# Mutating a minibinder against a Psittacicella HxlR-type protein

The target, an HTH hxlR-type domain-containing protein from Psittacicella (possibly one domain of it): MSKLNSVLEKLPHCPIALTVSVIASRWKLLIIRDLLVSTKRNSELLASLDGVSQKVLTSTLKEMVKQGLVTRKVYPEVPPRVEYSLTPLGFSLVPVLVALKNWGEHFQETMGLESPEADINDIYMGKIYQQLQERGIDSCQNFDQVLNTQYNKLFADLKAQDLEKVFDNPNT

The starting design, a minibinder of 76 residues: SKIERALRLTKRAKDAEEMKYVMYAAEFFFEQKGNMEVRNEIYEYRKAAEKEKGLSDEEKLKKNKEFLRKVLEREQ

Predicted starting complex, target first:
Amino acid sequence: MSKLNSVLEKLPHCPIALTVSVIASRWKLLIIRDLLVSTKRNSELLASLDGVSQKVLTSTLKEMVKQGLVTRKVYPEVPPRVEYSLTPLGFSLVPVLVALKNWGEHFQETMGLESPEADINDIYMGKIYQQLQERGIDSCQNFDQVLNTQYNKLFADLKAQDLEKVFDNPNT
Amino acid sequence: SKIERALRLTKRAKDAEEMKYVMYAAEFFFEQKGNMEVRNEIYEYRKAAEKEKGLSDEEKLKKNKEFLRKVLEREQ
């Protein structure tokens, strides 16, 4: 109990700063965006993330697995298939991604910018929405209930030292 | 506007799968605006359409486009 309380007391008091300690990265939120639709292989993420190097993508995915945002699964095929998917903690960031999207769209509209990808982005949101419905995340009630259960279980099973890994983002 | 963009996507959808995602996107849009009446109207239509049998993919596409176009034009 005192070890856990000691770790919790060290976390940023500002809720925004707390969130930044988890997700601040050039790539993490974009990786989450891509994984909302389906599981992905490293090569699929590399192709979709314009400008990311293989080395940076691999290290970022390793960080996200360590933080508990992403799961890496190896399927015993020949050759083995390695896939990444979101954890419940990773899925809990959907409202953050929606807020970022809404702000960006408002900026584009206000400045009179053309958005050549607006149609593609709308269809992509439809795919994300389907995935949320299939998982029973179709209202704030169900979403909060799932997050609270998974969030509490995730942190209840961690040692204080491991808890720090969720918030240990080298880019902050 | 987002309704104008949804109308364009409805018109341009090339197959039933893409039209399905256009309909999900419309549900999301009305949910985000707090218009649950229209969101639920689209949801219930989509669930009923999933149960309907005997239609080709082309027939499904045409019916779904007509439905969503009418909803979006009404809400414009």
């Amino acid at each position: 109990m005192s070890k856990l309380n000691s770790v919790l007391e060290k976390l940023p008091h500002c809720p925004i700063a707390l969130t930044v300690s988890v997700i601040a990265s050039r790539w993490k939120l974009l990786i989450i965006r891509d994984l909302l639709v389906s599981t992905k292989r490293n090569s699929e993420l590399l192709a979709s993330l314009d400008g990311v190097s293989q080395k940076v993508l691999t290290s970022t995915l390793k960080e996200m697995v360590k933080q508990g945002l992403v799961t890496r699964k190896v399927y015993p095929e020949v050759p083995p298939r390695v896939e990444y998917s979101l954890t419940p903690l990773g899925f809990s960031l959907v409202p953050v991604l929606v807020a970022l999207k809404n702000w960006g769209e408002h900026f584009q509209e206000t400045m009179g910018l053309e958005s050549p990808e607006a149609d593609i982005n709308d269809i992509y949101m439809g795919k994300i929405y389907q995935q949320l419905q299939e998982r029973g995340i179709d209202s704030c009630q169900n979403f909060d209930q799932v997050l609270n259960t998974q969030y509490n279980k995730l942190f209840a099973d961690l040692k204080a030292q491991d808890l720090e890994k969720v918030f240990d983002n080298p880019n902050t | 506007s987002k309704i104008e963009r949804a109308l364009r996507l409805t018109k341009r959808a090339k197959d039933a799968e893409e039209m399905k995602y256009v309909m999900y996107a419309a549900e999301f849009f009305f949910e985000q605006k707090g218009n649950m009446e229209v969101r639920n109207e689209i949801y219930e239509y989509r669930k009923a359409a999933e149960k309907e049998k005997g239609l080709s993919d082309e027939e499904k596409l045409k019916k779904n486009k007509e439905f969503l176009r009418k909803v979006l034009e009404r809400e414009q």

The site lay on helical stretches of the target, from Val98 to Glu105 and from Ala118 to Gln133, with a loop following at Asp138 to Gln141. The binder's first helix set arginines against the target's Asp119 and Asp122. Its second laid Tyr24 and Phe28 around the target's Tyr129, and its third offered hydrogen bonds from Arg39 and Arg46.

All structures and binding effects here were computed, not measured, and may be mistaken. Each variant was built on and compared with the best design so far, called the template. Every binder residue discussed is numbered below 50, and every target residue above 90.

## Asparagine in place of Leu9

The variant with asparagine in place of Leu9, on the binder's first helix, was predicted to bind better. Leucine had rested against the target's Asp119 and Ile123. Asparagine kept that packing and added a hydrogen bond to the Asp119 backbone, while the binder's Arg5 also settled against Asp119. A neutral amide seemed to suit this acidic patch better than a hydrocarbon. This variant became the template.

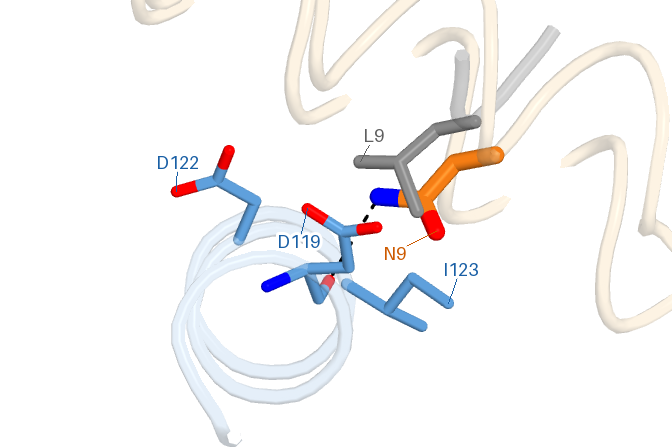
Asparagine in place of Leu9 near Asp119, Asp122 and Ile123, with the old side chain gray, the new one orange and target residues blue. These views use one predicted model apiece and draw its polar contacts as dashes; a bond that most other predictions lack is treated as absent in the text.

## Methionine in place of Gln32

Methionine in place of Gln32, on the second helix, weakened predicted binding. Glutamine had only grazed the target's Val98, Asn102 and Cys140, and methionine made no lasting contact. Such faint contacts explained little, though an amide may have fitted better beside the polar Asn102. Gln32 stayed.

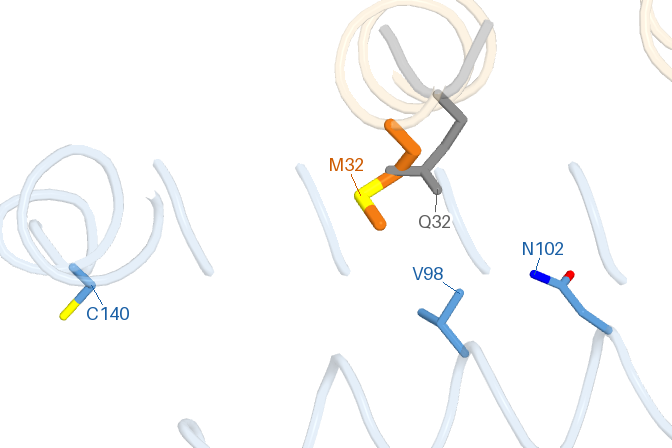
Methionine in place of Gln32, with the target's Val98, Asn102 and Cys140.

## Leucine in place of Met23 and aspartate in place of Glu31

Swapping in leucine for Met23 and aspartate for Glu31, both on the second helix, gave a stronger binder in the model. Neither residue at position 23 held a contact with the target. Glu31 had hydrogen-bonded to the target's Tyr129 and Ser139. Aspartate kept those bonds, added others to Gln141 and the Cys140 backbone, and packed against the loop.

The binder's Phe28, Met36 and Arg39 also gained loop contacts. A side chain shorter by one carbon may have let the loop come closer, although this pair alone could not assign the credit. Both mutations entered the template.

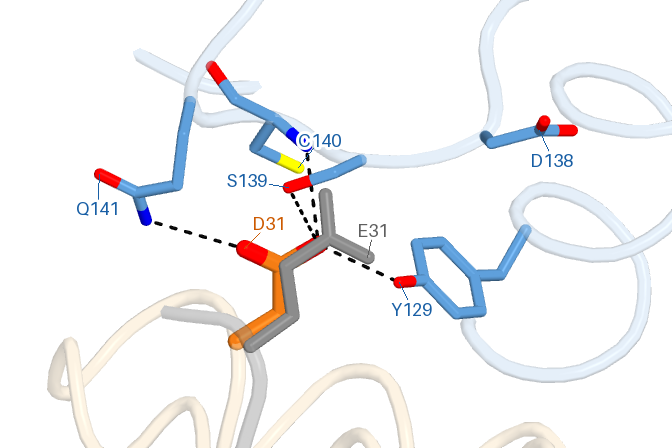
Aspartate in place of Glu31, with the target's Tyr129 and Asp138 to Gln141.

## Leucine in place of Asp31

Modelled with the target, the variant carrying leucine in place of Asp31 appeared to bind more weakly. Leucine is similar to aspartate in shape, but its side chain cannot hydrogen-bond, and only packing on the target's Tyr129 survived. The binder's Phe28 and Arg39 lost their loop contacts too. Shape alone apparently could not hold the loop, and Asp31 was kept.

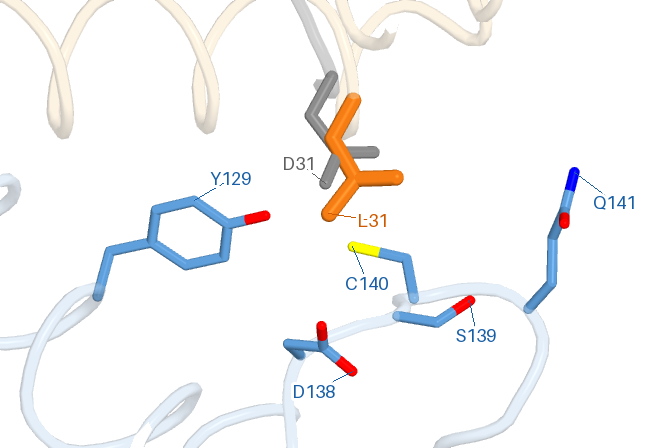
Leucine in place of Asp31, beside the target's Tyr129 and Asp138 to Gln141.

## Valine in place of Glu27

The variant with valine in place of Glu27, on the second helix, probably bound worse, according to the prediction. Glutamate had lain against the target's Tyr129 and hydrogen-bonded to Gln133; valine managed only the packing. The binder's Tyr43 found a bond to Asp138, but this apparently did not make up for losing the long, polar side chain. The template was unchanged.

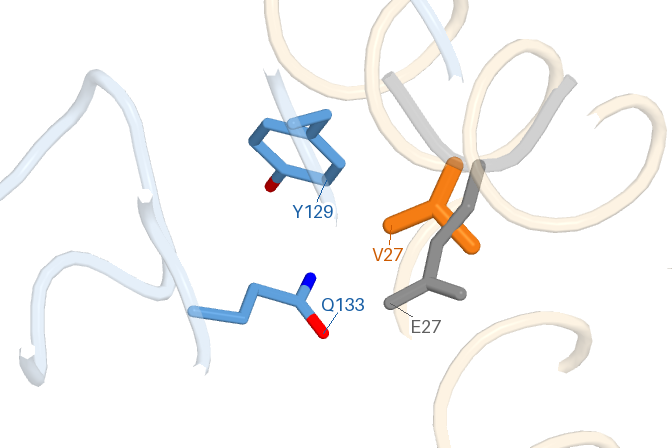
Valine in place of Glu27, with the target's Tyr129 and Gln133.

## Tryptophan in place of Tyr21 and glutamine in place of Arg46

Tryptophan in place of Tyr21, together with glutamine in place of Arg46, lowered the expected affinity. On the second helix, the larger ring kept tyrosine's contact with the target's Lys127 and extended to Ile123. On the third, glutamine lost arginine's hydrogen bond to Gln133. The binder's Tyr24 also slipped off Tyr129. Either mutation could have been responsible, and neither was kept.

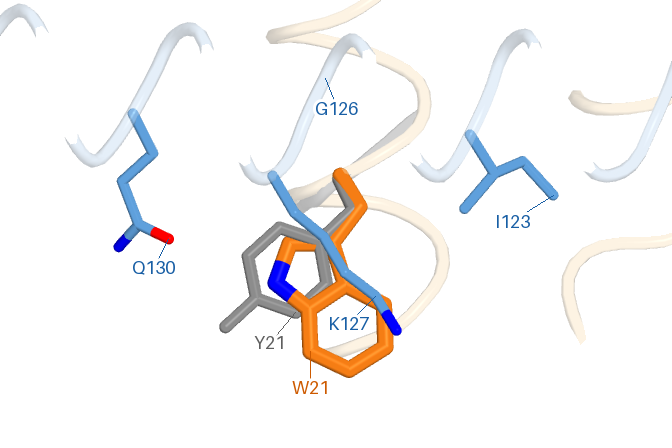
Tryptophan in place of Tyr21, among the target's Ile123, Gly126, Lys127 and Gln130.

## Arginine in place of Tyr24 and leucine in place of Arg39

Introducing arginine for Tyr24 and leucine for Arg39 left a much weaker binder in the prediction. The Tyr24 ring had covered the target's Gly126, Tyr129 and Gln130; glycine, lacking a side chain, leaves room for a ring to lie close. Arginine gained a bond to Gln130 but let go of Tyr129. Leu39 merely brushed Tyr129, giving up arginine's bonds to it and to the Asp138 backbone. Both mutations thus loosened contact with the same tyrosine, a plausible cause of the drop, and the pair was discarded.

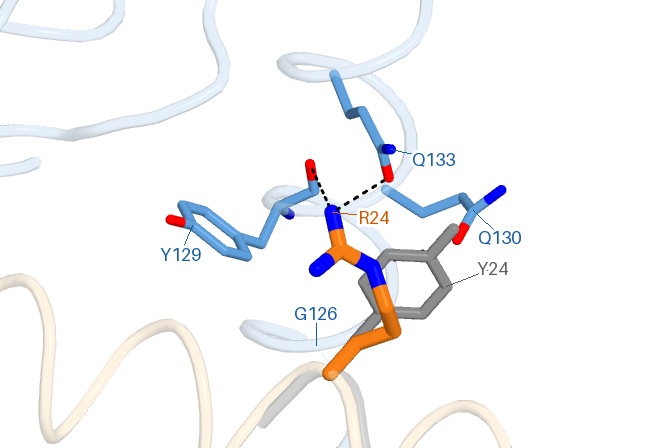
Arginine in place of Tyr24, with the target's Gly126, Tyr129, Gln130 and Gln133.

## Histidine in place of Tyr43

In the modelled complex, histidine in place of Tyr43 seemed to bind about as well as the template. Tyrosine had leaned on the target's Gln133 from the third helix, whereas the smaller ring hardly reached it. That contact presumably contributed little. With nothing gained, Tyr43 remained.

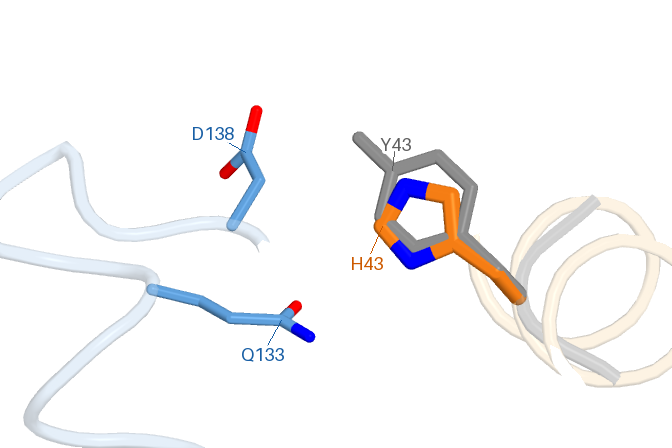
Histidine in place of Tyr43, near the target's Gln133 and Asp138.

## Glutamate in place of Asp31 and methionine in place of Arg46

The variant with glutamate in place of Asp31 and methionine in place of Arg46 was predicted to bind far worse. Glutamate still bonded to the target's Tyr129 and Ser139 but lost Cys140 and Gln141, as did the binder's Phe28 and Met36, respectively. Methionine could not replace arginine's hydrogen bond to Gln133. The two losses could not be weighed separately here, and neither mutation was carried forward.

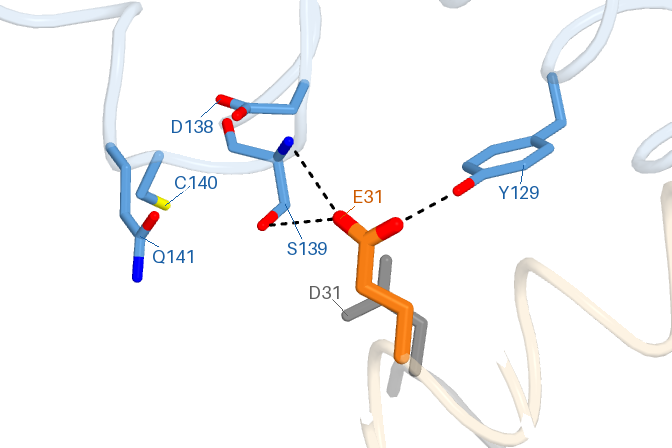
Glutamate in place of Asp31, with the target's Tyr129 and Asp138 to Gln141.

## Proline in place of Glu27

Proline in place of Glu27 sharply weakened computed binding. The position lost both its packing on the target's Tyr129 and its bond to Gln133. The whole binder shifted, with its Phe28 leaving Met125 and its Tyr21 moving onto Ile123 and Gly126. Proline lacks the backbone amide hydrogen that a helix needs, so distortion of the second helix may have added to the damage. Glu27 stayed.

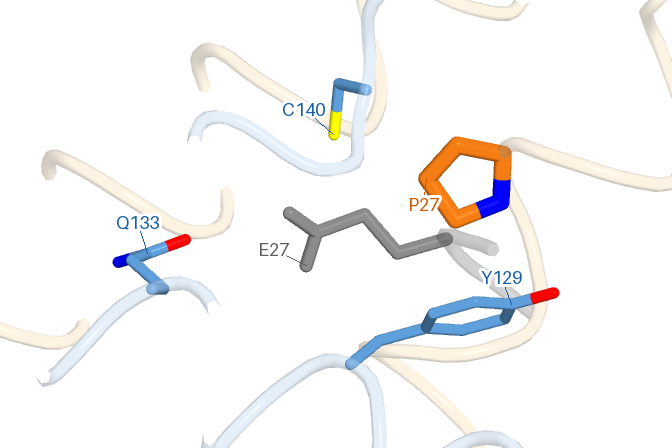
Proline in place of Glu27, with the target's Tyr129, Gln133 and Cys140.

## Isoleucine in place of Val22

Exchanging Val22 for isoleucine left an about equally good binder in the model. Both branched, hydrophobic side chains sat against the target's Ile123 from the second helix, and the extra carbon found no new partner. The template kept valine.

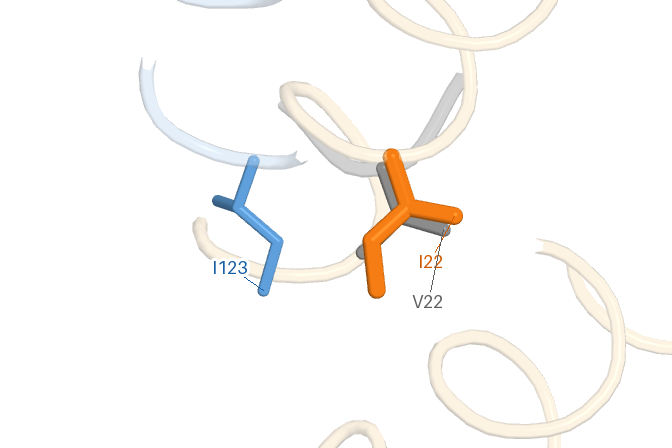
Isoleucine in place of Val22, beside the target's Ile123.

## Aspartate in place of Asn9

With aspartate in place of Asn9, the modelled binder looked weaker. The hydrogen bond to the target's Asp119 backbone disappeared, along with the packing on Asp119 and Ile123. Aspartate has nearly the shape of asparagine, but its side chain cannot donate that bond, and it brought a negative charge close to Asp122. Repulsion probably contributed, and Asn9 was retained.

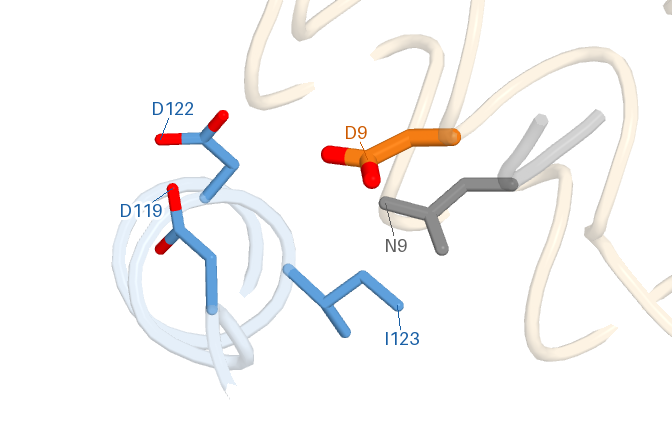
Aspartate in place of Asn9, with the target's Asp119, Asp122 and Ile123.

## Glutamate in place of Ala25 and methionine in place of Phe28

The variant with glutamate in place of Ala25 and methionine in place of Phe28, both on the second helix, was expected to bind much worse. Alanine had lightly touched the target's Asp122, Ile123 and Gly126, whereas glutamate pressed a like charge against Asp122. Phenylalanine had spanned Val98, Lys101, Met125, Tyr129 and Cys140, and methionine lost Val98 and Lys101. Repulsion, reduced packing or both could account for the result. The template stood.

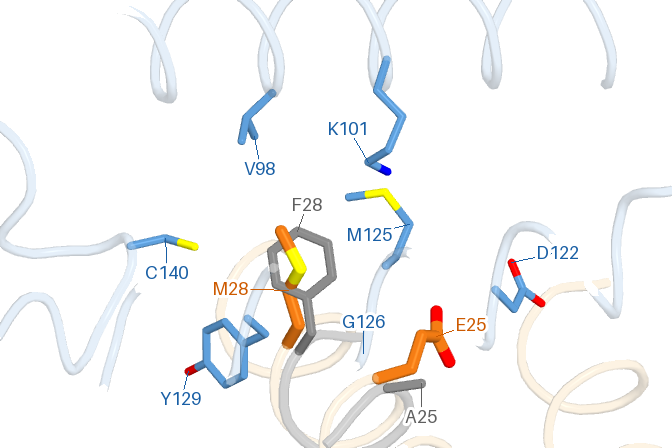
Glutamate in place of Ala25 and methionine in place of Phe28, with target residues including Val98, Asp122, Met125 and Tyr129.

## Alanine in place of Arg8 and methionine in place of Asp31

Alanine in place of Arg8, combined with methionine in place of Asp31, greatly reduced predicted affinity. Alanine removed a salt bridge from the first helix to the target's Asp119, and the binder's Arg5 and Asn9 lost contacts there too. Methionine touched only Ser139, making none of aspartate's hydrogen bonds. The variant probably suffered at both ends of the site, and it was set aside.

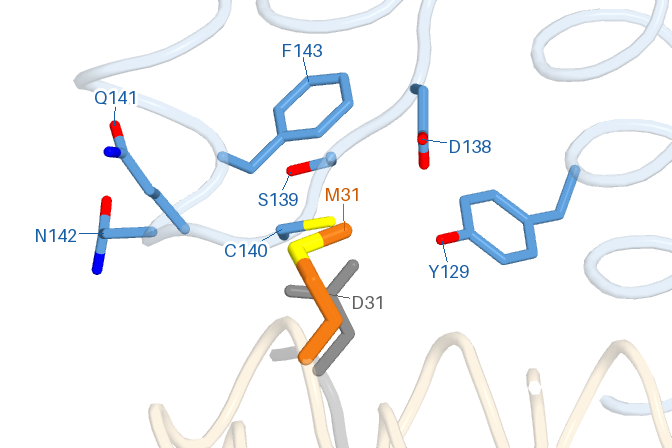
Methionine in place of Asp31, with the target's Tyr129 and Asp138 to Phe143.

## Glutamate in place of Asp31

Putting glutamate in place of Asp31, this time alone, gave a weaker binder in the prediction. It kept the bonds to the target's Tyr129 and Ser139, lost Cys140 and Gln141, and carried its charge near Asp138. Since Leu23 was still present, this supported aspartate as a source of the earlier gain. The drop was also smaller than when Met46 accompanied it, suggesting that Arg46 mattered. Asp31 stayed.

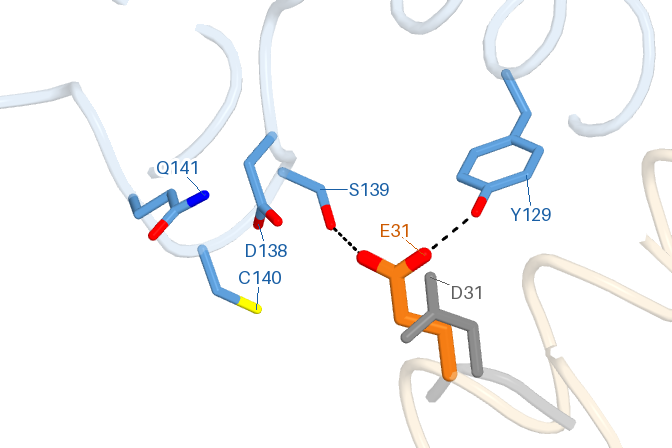
Glutamate in place of Asp31, beside the target's Tyr129 and Asp138 to Gln141.

## Leucine in place of Lys20 and isoleucine in place of Glu27

In complex with the target, the variant with leucine in place of Lys20 and isoleucine in place of Glu27 was modelled as a weaker binder. Position 20, on the second helix, only skimmed the target's Gln130 either way. Isoleucine, like valine, packed on Tyr129 without bonding to Gln133. That resemblance made position 27 the likelier cause, though it was not isolated. Neither mutation was adopted.

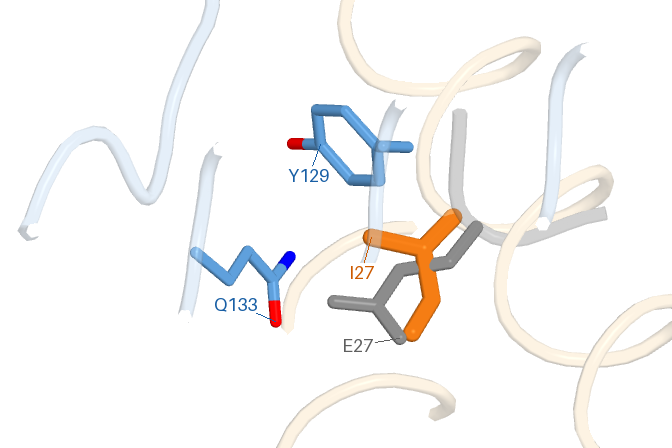
Isoleucine in place of Glu27, with the target's Tyr129 and Gln133.

## The best design and what the target wants

The best design carried asparagine in place of Leu9, leucine in place of Met23 and aspartate in place of Glu31. It was predicted to bind far better than the starting design, with a confidently modelled interface.

Its sequence: SKIERALRNTKRAKDAEEMKYVLYAAEFFFDQKGNMEVRNEIYEYRKAAEKEKGLSDEEKLKKNKEFLRKVLEREQ

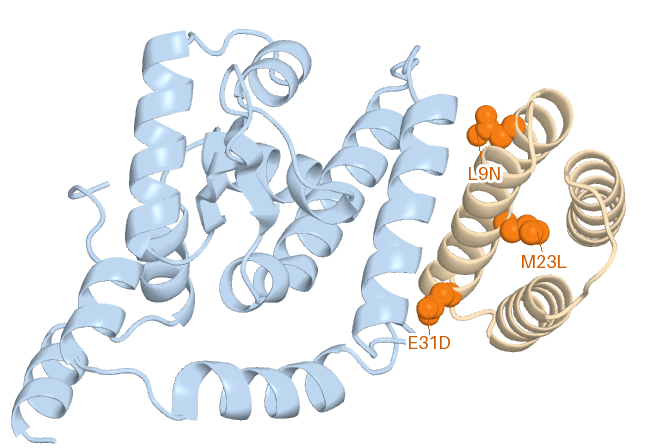
The final complex, with the target pale blue, the binder pale orange and the side chains that differ from the start as orange spheres.

At the target's Asp119 and Asp122, the predictions favored a neutral hydrogen-bond donor at binder position 9, among the salt bridges of Arg5, Arg8 and Arg12. At the target's loop they favored aspartate at position 31, apparently for being both short and polar. Around Tyr129 and Gln133, they favored the long, polar Glu27 and, on evidence from paired mutations, the rings of Tyr24 and Phe28 and the hydrogen bonds of Arg39 and Arg46. Gln32, which bonded to the target's Asn102 in the final model, was preferred to methionine, while positions 22 and 43 tolerated conservative changes.

The predictions argued against placing acids beside the target's Asp122, putting proline in the binder's second helix, lengthening the side chain at position 31, and trading the hydrogen bonds at positions 27 and 31 for hydrophobic contact.